# Reading the interface of a minibinder for a universal stress protein

A phenylalanine on a loop stands out in this site on a universal stress protein from Halobacteriales, amid largely hydrophobic strands and nearby helices. The binder is an 89-residue miniprotein. All complexes here are computer models, and every binding outcome is a prediction drawn from them, not a measurement.

Target sequence: MTVLAAVDGERDYDRVVAVGKDLAEAHDETLVVLHVMPDEEFADRQEKPDYYLDTAEEDARSTARRVVRATLGGFDGVEVAGEVGDVVETIIREAGYREARYIVAGGERRSPVGKALFGDVTQDLLLEATCPVVTVLRDRYEAEDRDA

Starting binder: GELVRVYLSTDEERGRTFLAIQKDGRVLAVSLPSTDPAKVREMIEEMRELMAGRDAPVEVIDIDEAEDDRADRRIEFALALRGLRFRLV

Here is the predicted structure of the unmutated complex.
Amino acid sequence: MTVLAAVDGERDYDRVVAVGKDLAEAHDETLVVLHVMPDEEFADRQEKPDYYLDTAEEDARSTARRVVRATLGGFDGVEVAGEVGDVVETIIREAGYREARYIVAGGERRSPVGKALFGDVTQDLLLEATCPVVTVLRDRYEAEDRDA
Amino acid sequence: GELVRVYLSTDEERGRTFLAIQKDGRVLAVSLPSTDPAKVREMIEEMRELMAGRDAPVEVIDIDEAEDDRADRRIEFALALRGLRFRLV
């Protein structure tokens, strides 16, 4: 079994990867870090000549690699993966194929009024995934540690 | 601070259990595709170990059975968990 961390690539350091690594190590398992390029982004990039599916898959994989390097400083016990497709469907399919113990996904996606506690992808995973989904809503020490 | 607090909501129609697990300033949300109490307890233990270690005390609050929600800064997370449960899609 493995732990599957789904990253959107918007940040270099990503707590999804950090939490995923902690979970994978607790179970003596490999961490898989997956980035899915959405179909609409793939279509936009195909405006360039010679941009094919395998090009996009490698670009997605490179995004995952960048996040892992920035977050963990190396790839020990880590596999990076890149896919193209419907983001939620692809994550759930990959988790099933890899027999993932957990999906780890991003936590908060802000709304100006705070009503959308989870981003759309994360919300759909929490409702539809066939294995446990873990997400980080609030990280420790953001406002707490002074002189304790 | 040493207490791990778990807010629990069960969706029998979807066969899912939602957890919000809090220790100090850290909160994890978990969706488990099971309502089996043994699997729920196992998940709570795994998240407790991740967040605080194996011996940390745990308080579990089943938000489906609570009649008065106390003024707790975690109430927004409990409401978010209920929103996930009752979302019509």

Initially, the binder's third strand pairs with the target's strand at Val133 and Thr135, and both binder helices add side-chain contacts. Each mutant is made from the running best and compared with it. Substitutions are always in the binder.

## Mutant 1

Q: What follows from phenylalanine 77 to aspartate, in the second helix?

A: Predicted binding is about unchanged, so the starting design stays. The ring lies against target Leu117 and Leu137, while aspartate finds no lasting partner. Those hydrophobic contacts seem dispensable here.

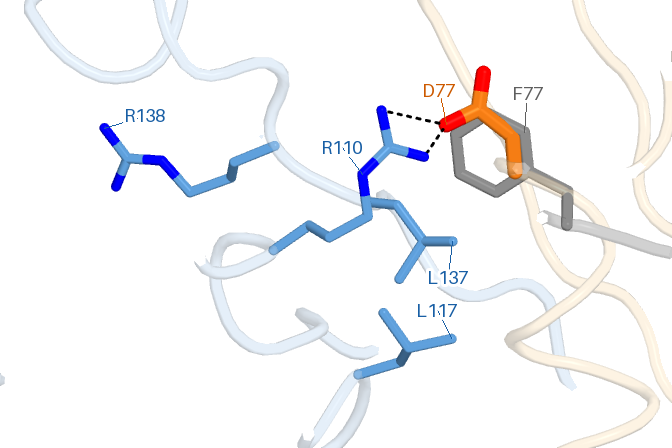
Phenylalanine 77 to aspartate near target Leu117 and Leu137, with the old side chain gray, the new one orange and target residues blue. Each close-up shows one of several predicted models, with close polar atoms joined by dashes; the text follows the consensus of the predictions, so the two can differ.

## Mutant 2

Q: How do methionine 43 to alanine in the first helix, with arginine 74 to aspartate and alanine 80 to methionine in the second, fare?

A: The mutant comes out ahead in the prediction and becomes the running best. Ala80 reaches only target Leu117; the long, flexible methionine also reaches Phe118 and Leu137. Position 43 gives up target Tyr102 and Pro132, while binder Glu46 gains Leu23 and a hydrogen bond to His27 on the target. Position 74 has no steady contact either way. Better filling of the hydrophobic patch is a plausible cause, but no substitution is isolated.

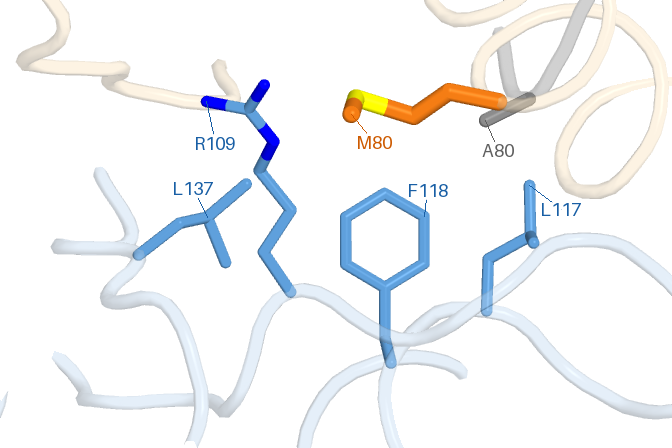
Alanine 80 to methionine, with target Arg109, Leu117, Phe118 and Leu137.

## Mutant 3

Q: What does arginine 87 to aspartate do in the second helix?

A: The prediction stays roughly level, and the running best stands. Arginine forms a salt bridge with target Asp124 and rests against Leu127; aspartate only grazes Gln123 and Leu127. The bridge apparently contributes little.

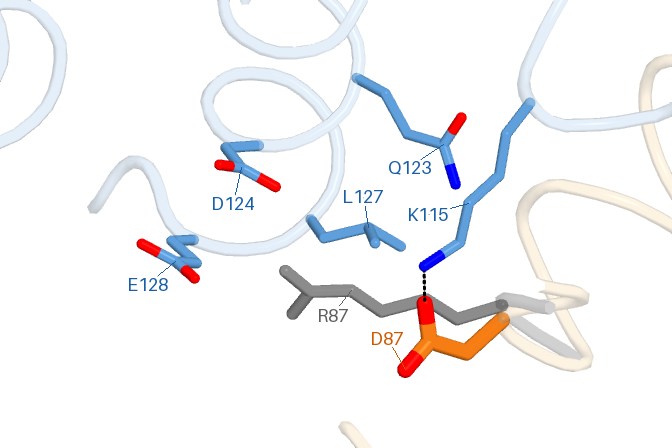
Arginine 87 to aspartate, with target Gln123, Asp124 and Leu127.

## Mutant 4

Q: What about glutamate 65 to asparagine and aspartate 69 to glutamate, both in a loop, plus phenylalanine 77 to aspartate?

A: Predicted binding is essentially unchanged, and none is kept. The loop positions make no lasting target contact before or after. Phe77 has no steady partner in this background, while Asp77 forms a salt bridge with target Arg109, to no evident net benefit.

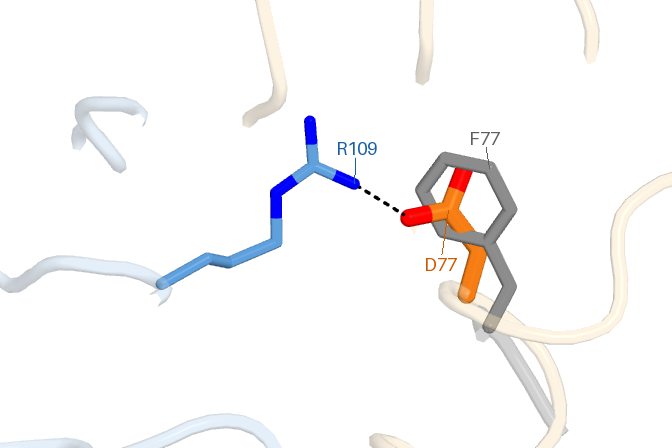
Phenylalanine 77 to aspartate, with target Arg109.

## Mutant 5

Q: How does the binder take leucine 50 to threonine, leucine 79 to phenylalanine and methionine 80 to phenylalanine?

A: It comes out behind in the prediction, so all are dropped. In the first helix, the shorter threonine keeps only a faint touch of Leu50's contact with target Asp22 and Leu23. In the second, Phe79 loses target Pro112, and Phe80 keeps Leu117 and Phe118 but misses Leu137. Rigid rings may fit less well, though the blame cannot be divided.

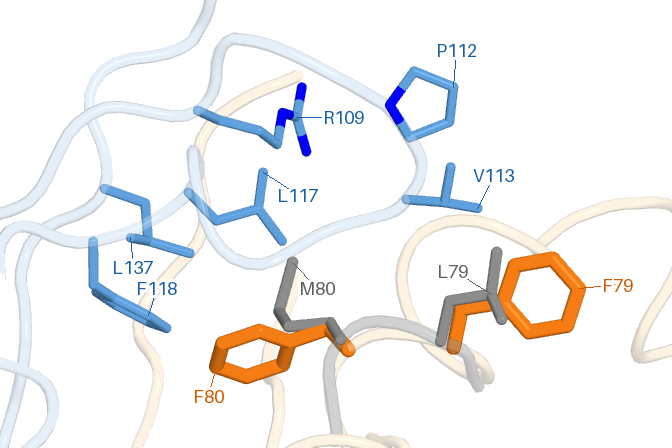
Methionine 80 to phenylalanine and leucine 79 to phenylalanine, with target Pro112, Leu117, Phe118 and Leu137.

## Mutant 6

Q: What is the effect of methionine 47 to alanine, in the first helix?

A: Predicted binding is greatly reduced, and methionine stays. Its side chain lies against target Tyr102 and Val134, and alanine reaches neither. This lone change suggests that filling the space beside those hydrophobic side chains is central to the interface.

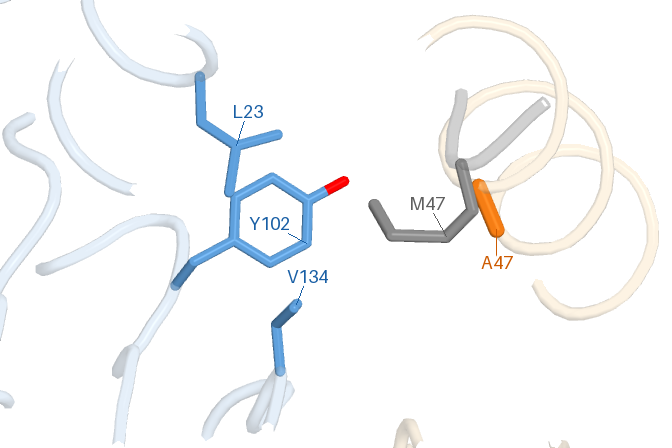
Methionine 47 to alanine, with target Leu23, Tyr102 and Val134.

## Mutant 7

Q: What happens with phenylalanine 18 to lysine, valine 30 to isoleucine and glutamate 76 to glutamine?

A: The mutant falls far behind in the prediction and is discarded. On the second strand, lysine loses the ring's contact with target Leu127. On the third, isoleucine still meets target Val134. In the second helix, neutral glutamine loses the salt bridge to target Arg109. The binder also shifts. Putting a charge beside a leucine is a reasonable suspect, but is not tested alone.

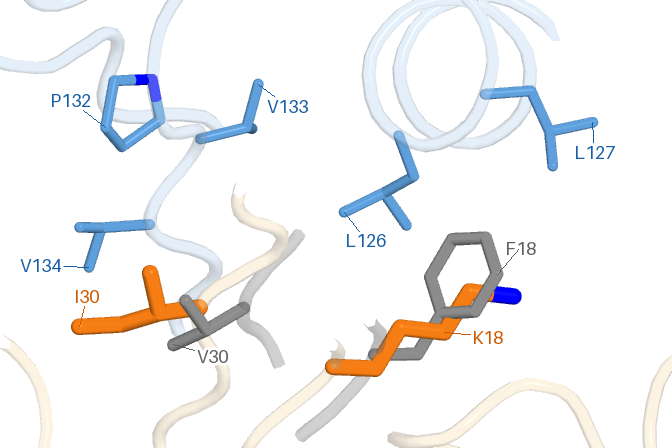
Valine 30 to isoleucine and phenylalanine 18 to lysine, with target Leu127 and Val134.

## Mutant 8

Q: Does proline 33 to lysine, in the loop after the third strand, matter?

A: Predicted binding hardly moves, and proline is retained. It nestles against target Thr130, Cys131 and Pro132, whereas lysine keeps only Thr130. A close fit to this target loop appears optional.

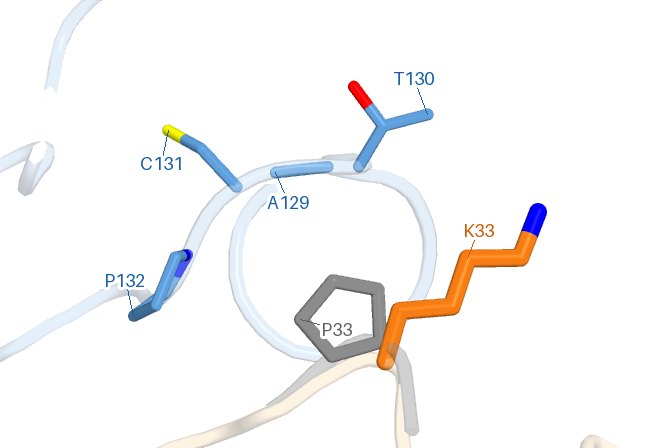
Proline 33 to lysine, with target Thr130, Cys131 and Pro132.

## Mutant 9

Q: What comes of arginine 16 to phenylalanine, alanine 29 to phenylalanine and serine 31 to valine, all in strands?

A: Predicted binding is sharply reduced, and the running best holds. Arg16 hydrogen-bonds to the target backbone from Leu127 to Ala129, which a phenylalanine side chain cannot do. The binder slides: Phe16 meets target Arg15, position 29 leaves Phe118 for Pro132 and Val134, and position 31 pairs with Thr135 and Leu137 instead of Val133. Ser31's hydrogen bond to the backbone of target Leu126 also goes. Lost polar anchors and added bulk could each displace the strand.

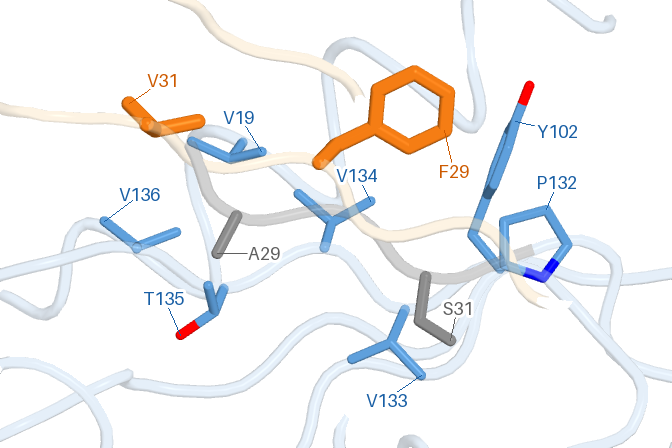
Alanine 29 to phenylalanine and serine 31 to valine, with target Pro132 through Val136.

## Mutant 10

Q: How does leucine 28 to tryptophan, on the third strand, compare?

A: It is about even in the prediction and is not adopted. Tryptophan keeps leucine's contacts with target Val134 and Val136 and adds Val19. There seems to be room for bulk here, but no reward.

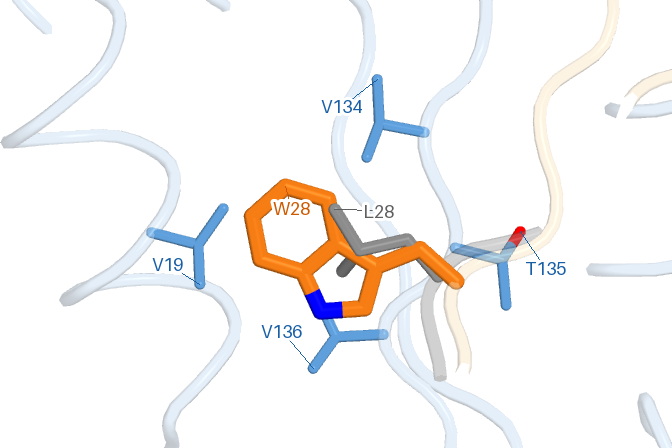
Leucine 28 to tryptophan, with target Val19, Val134 and Val136.

## Mutant 11

Q: What does glutamate 76 to tyrosine change?

A: Predicted binding is much the same, so glutamate remains. The salt bridge to target Arg109 disappears, and the ring lies against Arg109 and Pro112. Either that contact compensates or the bridge matters little.

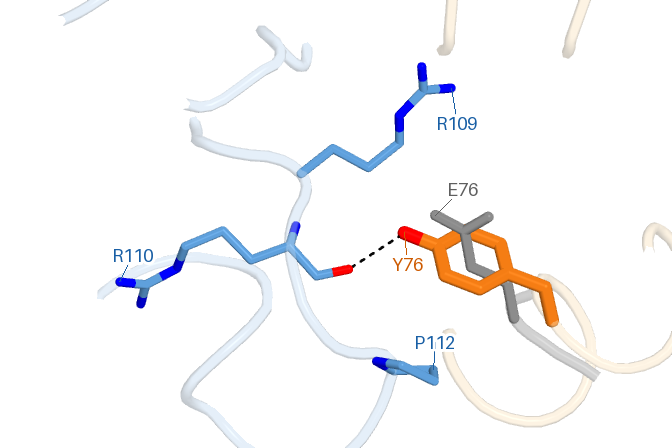
Glutamate 76 to tyrosine, with target Arg109, Arg110 and Pro112.

## Mutant 12

Q: What results from phenylalanine 86 to alanine, in the second helix?

A: Predicted binding is improved, making this the running best. Neither side chain has a steady target contact. Binder Arg87 gains target Gln123, while binder Arg16 stops resting against Leu127. Removing the ring may let the helix settle differently, but the contacts do not explain the gain.

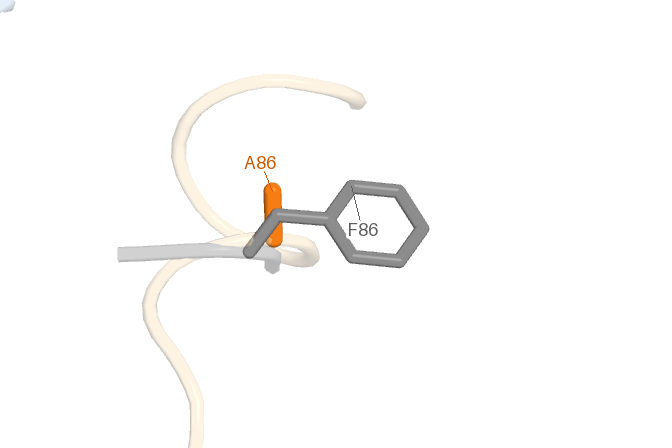
Phenylalanine 86 to alanine, with no target residue close enough to draw.

## Mutant 13

Q: How do lysine 23 to arginine, serine 34 to threonine and arginine 87 to histidine perform?

A: The mutant comes out behind in the prediction and is set aside. Positions 23, on the second strand, and 34, in a loop, have no steady target partner before or after. His87 keeps target Gln123 but loses Leu127, and binder Arg16 loses its hydrogen bond to the backbone of target Leu126. Since aspartate was tolerated at 87, losing arginine is not a sufficient explanation.

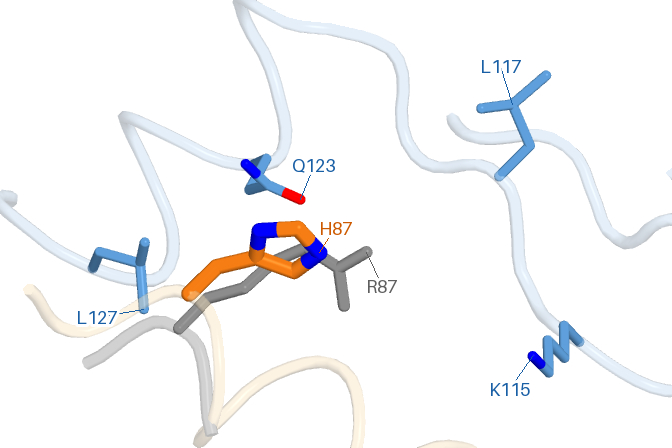
Arginine 87 to histidine, with target Gln123 and Leu127.

## Mutant 14

Q: Does glutamate 42 to arginine, in the first helix, alter the prediction?

A: Predicted binding is roughly unchanged, and the substitution is left out. Neither residue engages the target steadily, which probably explains why reversing the charge is tolerated, although binder Glu46 lies less closely against target Leu23 and His27.

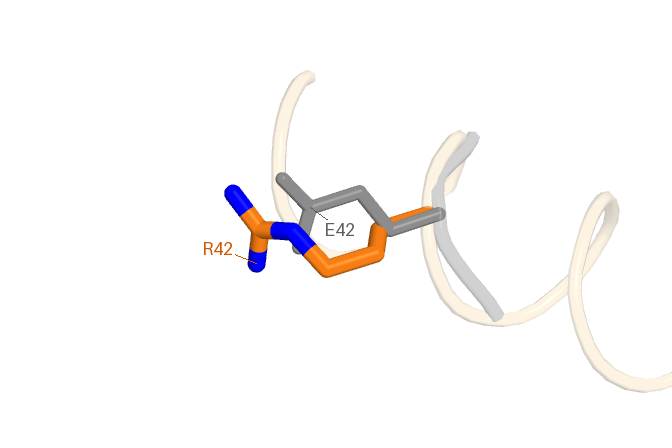
Glutamate 42 to arginine, with no target residue near enough to show.

## Mutant 15

Q: What happens with serine 31 to leucine, on the third strand?

A: It comes out far behind in the prediction, and serine stays. Serine fits against target Leu126 and hydrogen-bonds to its backbone, while its own backbone pairs with Val133. With leucine the binder docks differently, pairing this position with target Thr135 and Leu137, as valine did in mutant 9. A small hydroxyl side chain likely holds the strands in register, though size and hydrogen bonding are not separated.

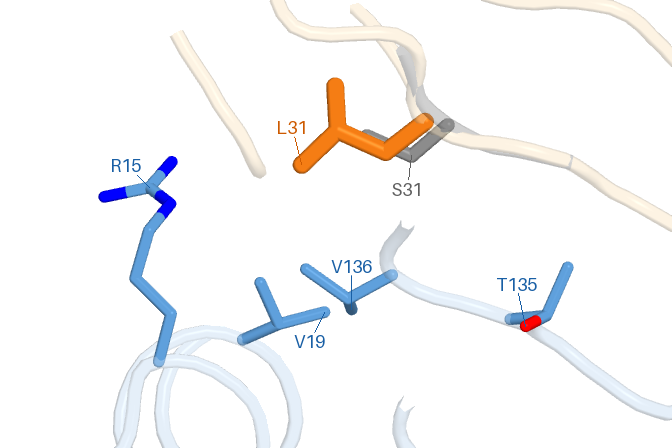
Serine 31 to leucine, with the old binder laid onto the new pose near target Thr135 and Val136.

## Mutant 16

Q: What about serine 34 to threonine with glycine 83 to alanine and arginine 87 to histidine?

A: Predicted binding is reduced, so the running best is kept. Position 34 and, in the second helix, position 83 make no lasting target contact in either form. His87 now keeps target Leu127 and loses Gln123. Mutant 13 shares both Thr34 and His87, so either could be responsible.

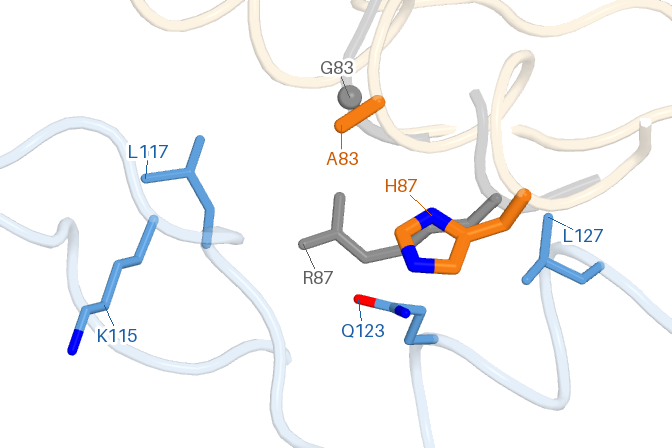
Arginine 87 to histidine and glycine 83 to alanine, with target Gln123 and Leu127.

## Mutant 17

Q: How does phenylalanine 77 to aspartate fare in the present background?

A: The mutant comes out behind in the prediction and is not kept. Phenylalanine only brushes target Arg109, while aspartate forms a salt bridge with it. The contacts do not account for the decline. This substitution was neutral in mutants 1 and 4, so its effect may depend on the rest of the binder.

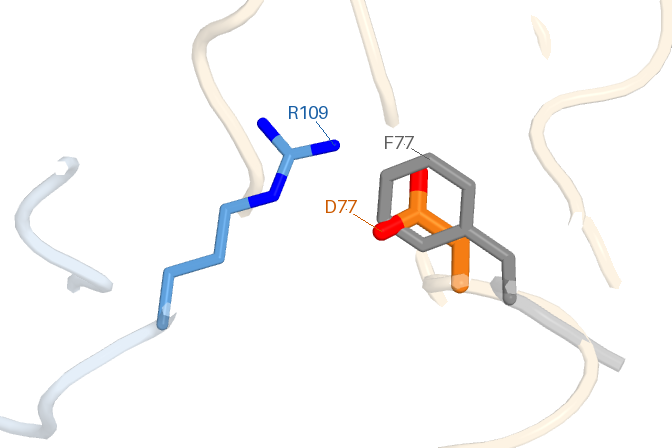
Phenylalanine 77 to aspartate beside target Arg109.

## Mutant 18

Q: What follows from glutamate 46 to aspartate, in the first helix?

A: Predicted binding is about unchanged, and glutamate stays. The shorter acid loses target Leu23 but keeps the hydrogen bonds to His27 and Tyr102, suggesting that either length serves.

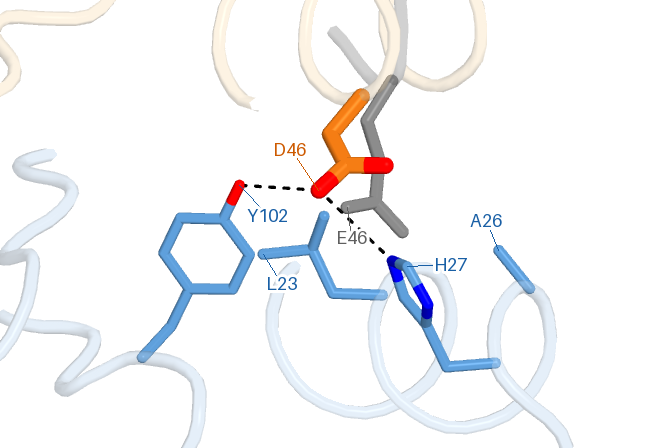
Glutamate 46 to aspartate, with target Leu23, His27 and Tyr102.

## What the predictions favor

The best design overall is mutant 12, which carries methionine 43 to alanine, arginine 74 to aspartate, alanine 80 to methionine and phenylalanine 86 to alanine. It comes out far ahead of the start in the prediction, with a confidently modelled interface.

Final binder: GELVRVYLSTDEERGRTFLAIQKDGRVLAVSLPSTDPAKVREAIEEMRELMAGRDAPVEVIDIDEAEDDRADRDIEFALMLRGLRARLV

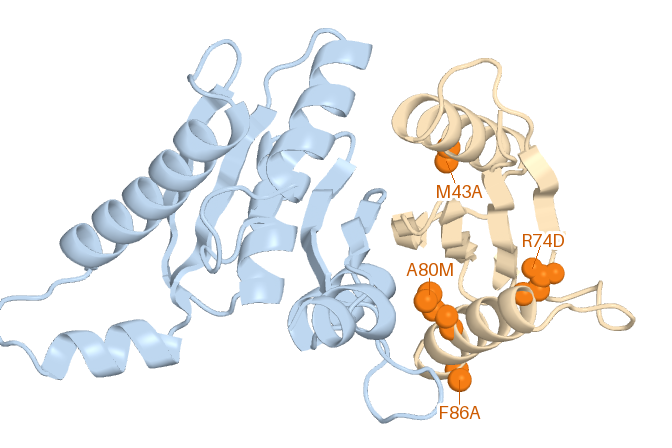
The final complex, with the target pale blue, the binder pale orange and side chains that differ from the start as orange spheres.

The predictions favor a binder strand paired in register with target Val133, Thr135 and Leu137. The clearest needs are a small hydrogen-bonding serine at binder position 31, beside target Leu126, and a long hydrophobic side chain at 47, against target Tyr102 and Val134.

Evidence from combined substitutions is less direct. It supports a flexible methionine at binder position 80 against target Phe118 and Leu137, Phe18 against target Leu127, Arg16 bonding to the neighboring target backbone, a small residue at 29, and leucines at 50 and 79. Alanine is favored over phenylalanine at 86, for reasons that remain unclear.

Binder positions 28, 33, 42, 46 and 76 tolerate the single changes tried, and a new salt bridge from 77 to target Arg109 brings no predicted gain. Above all, the predictions argue against a larger hydrophobic residue at 31 or trimming Met47 to alanine, and they also disfavor combining Thr34 with His87.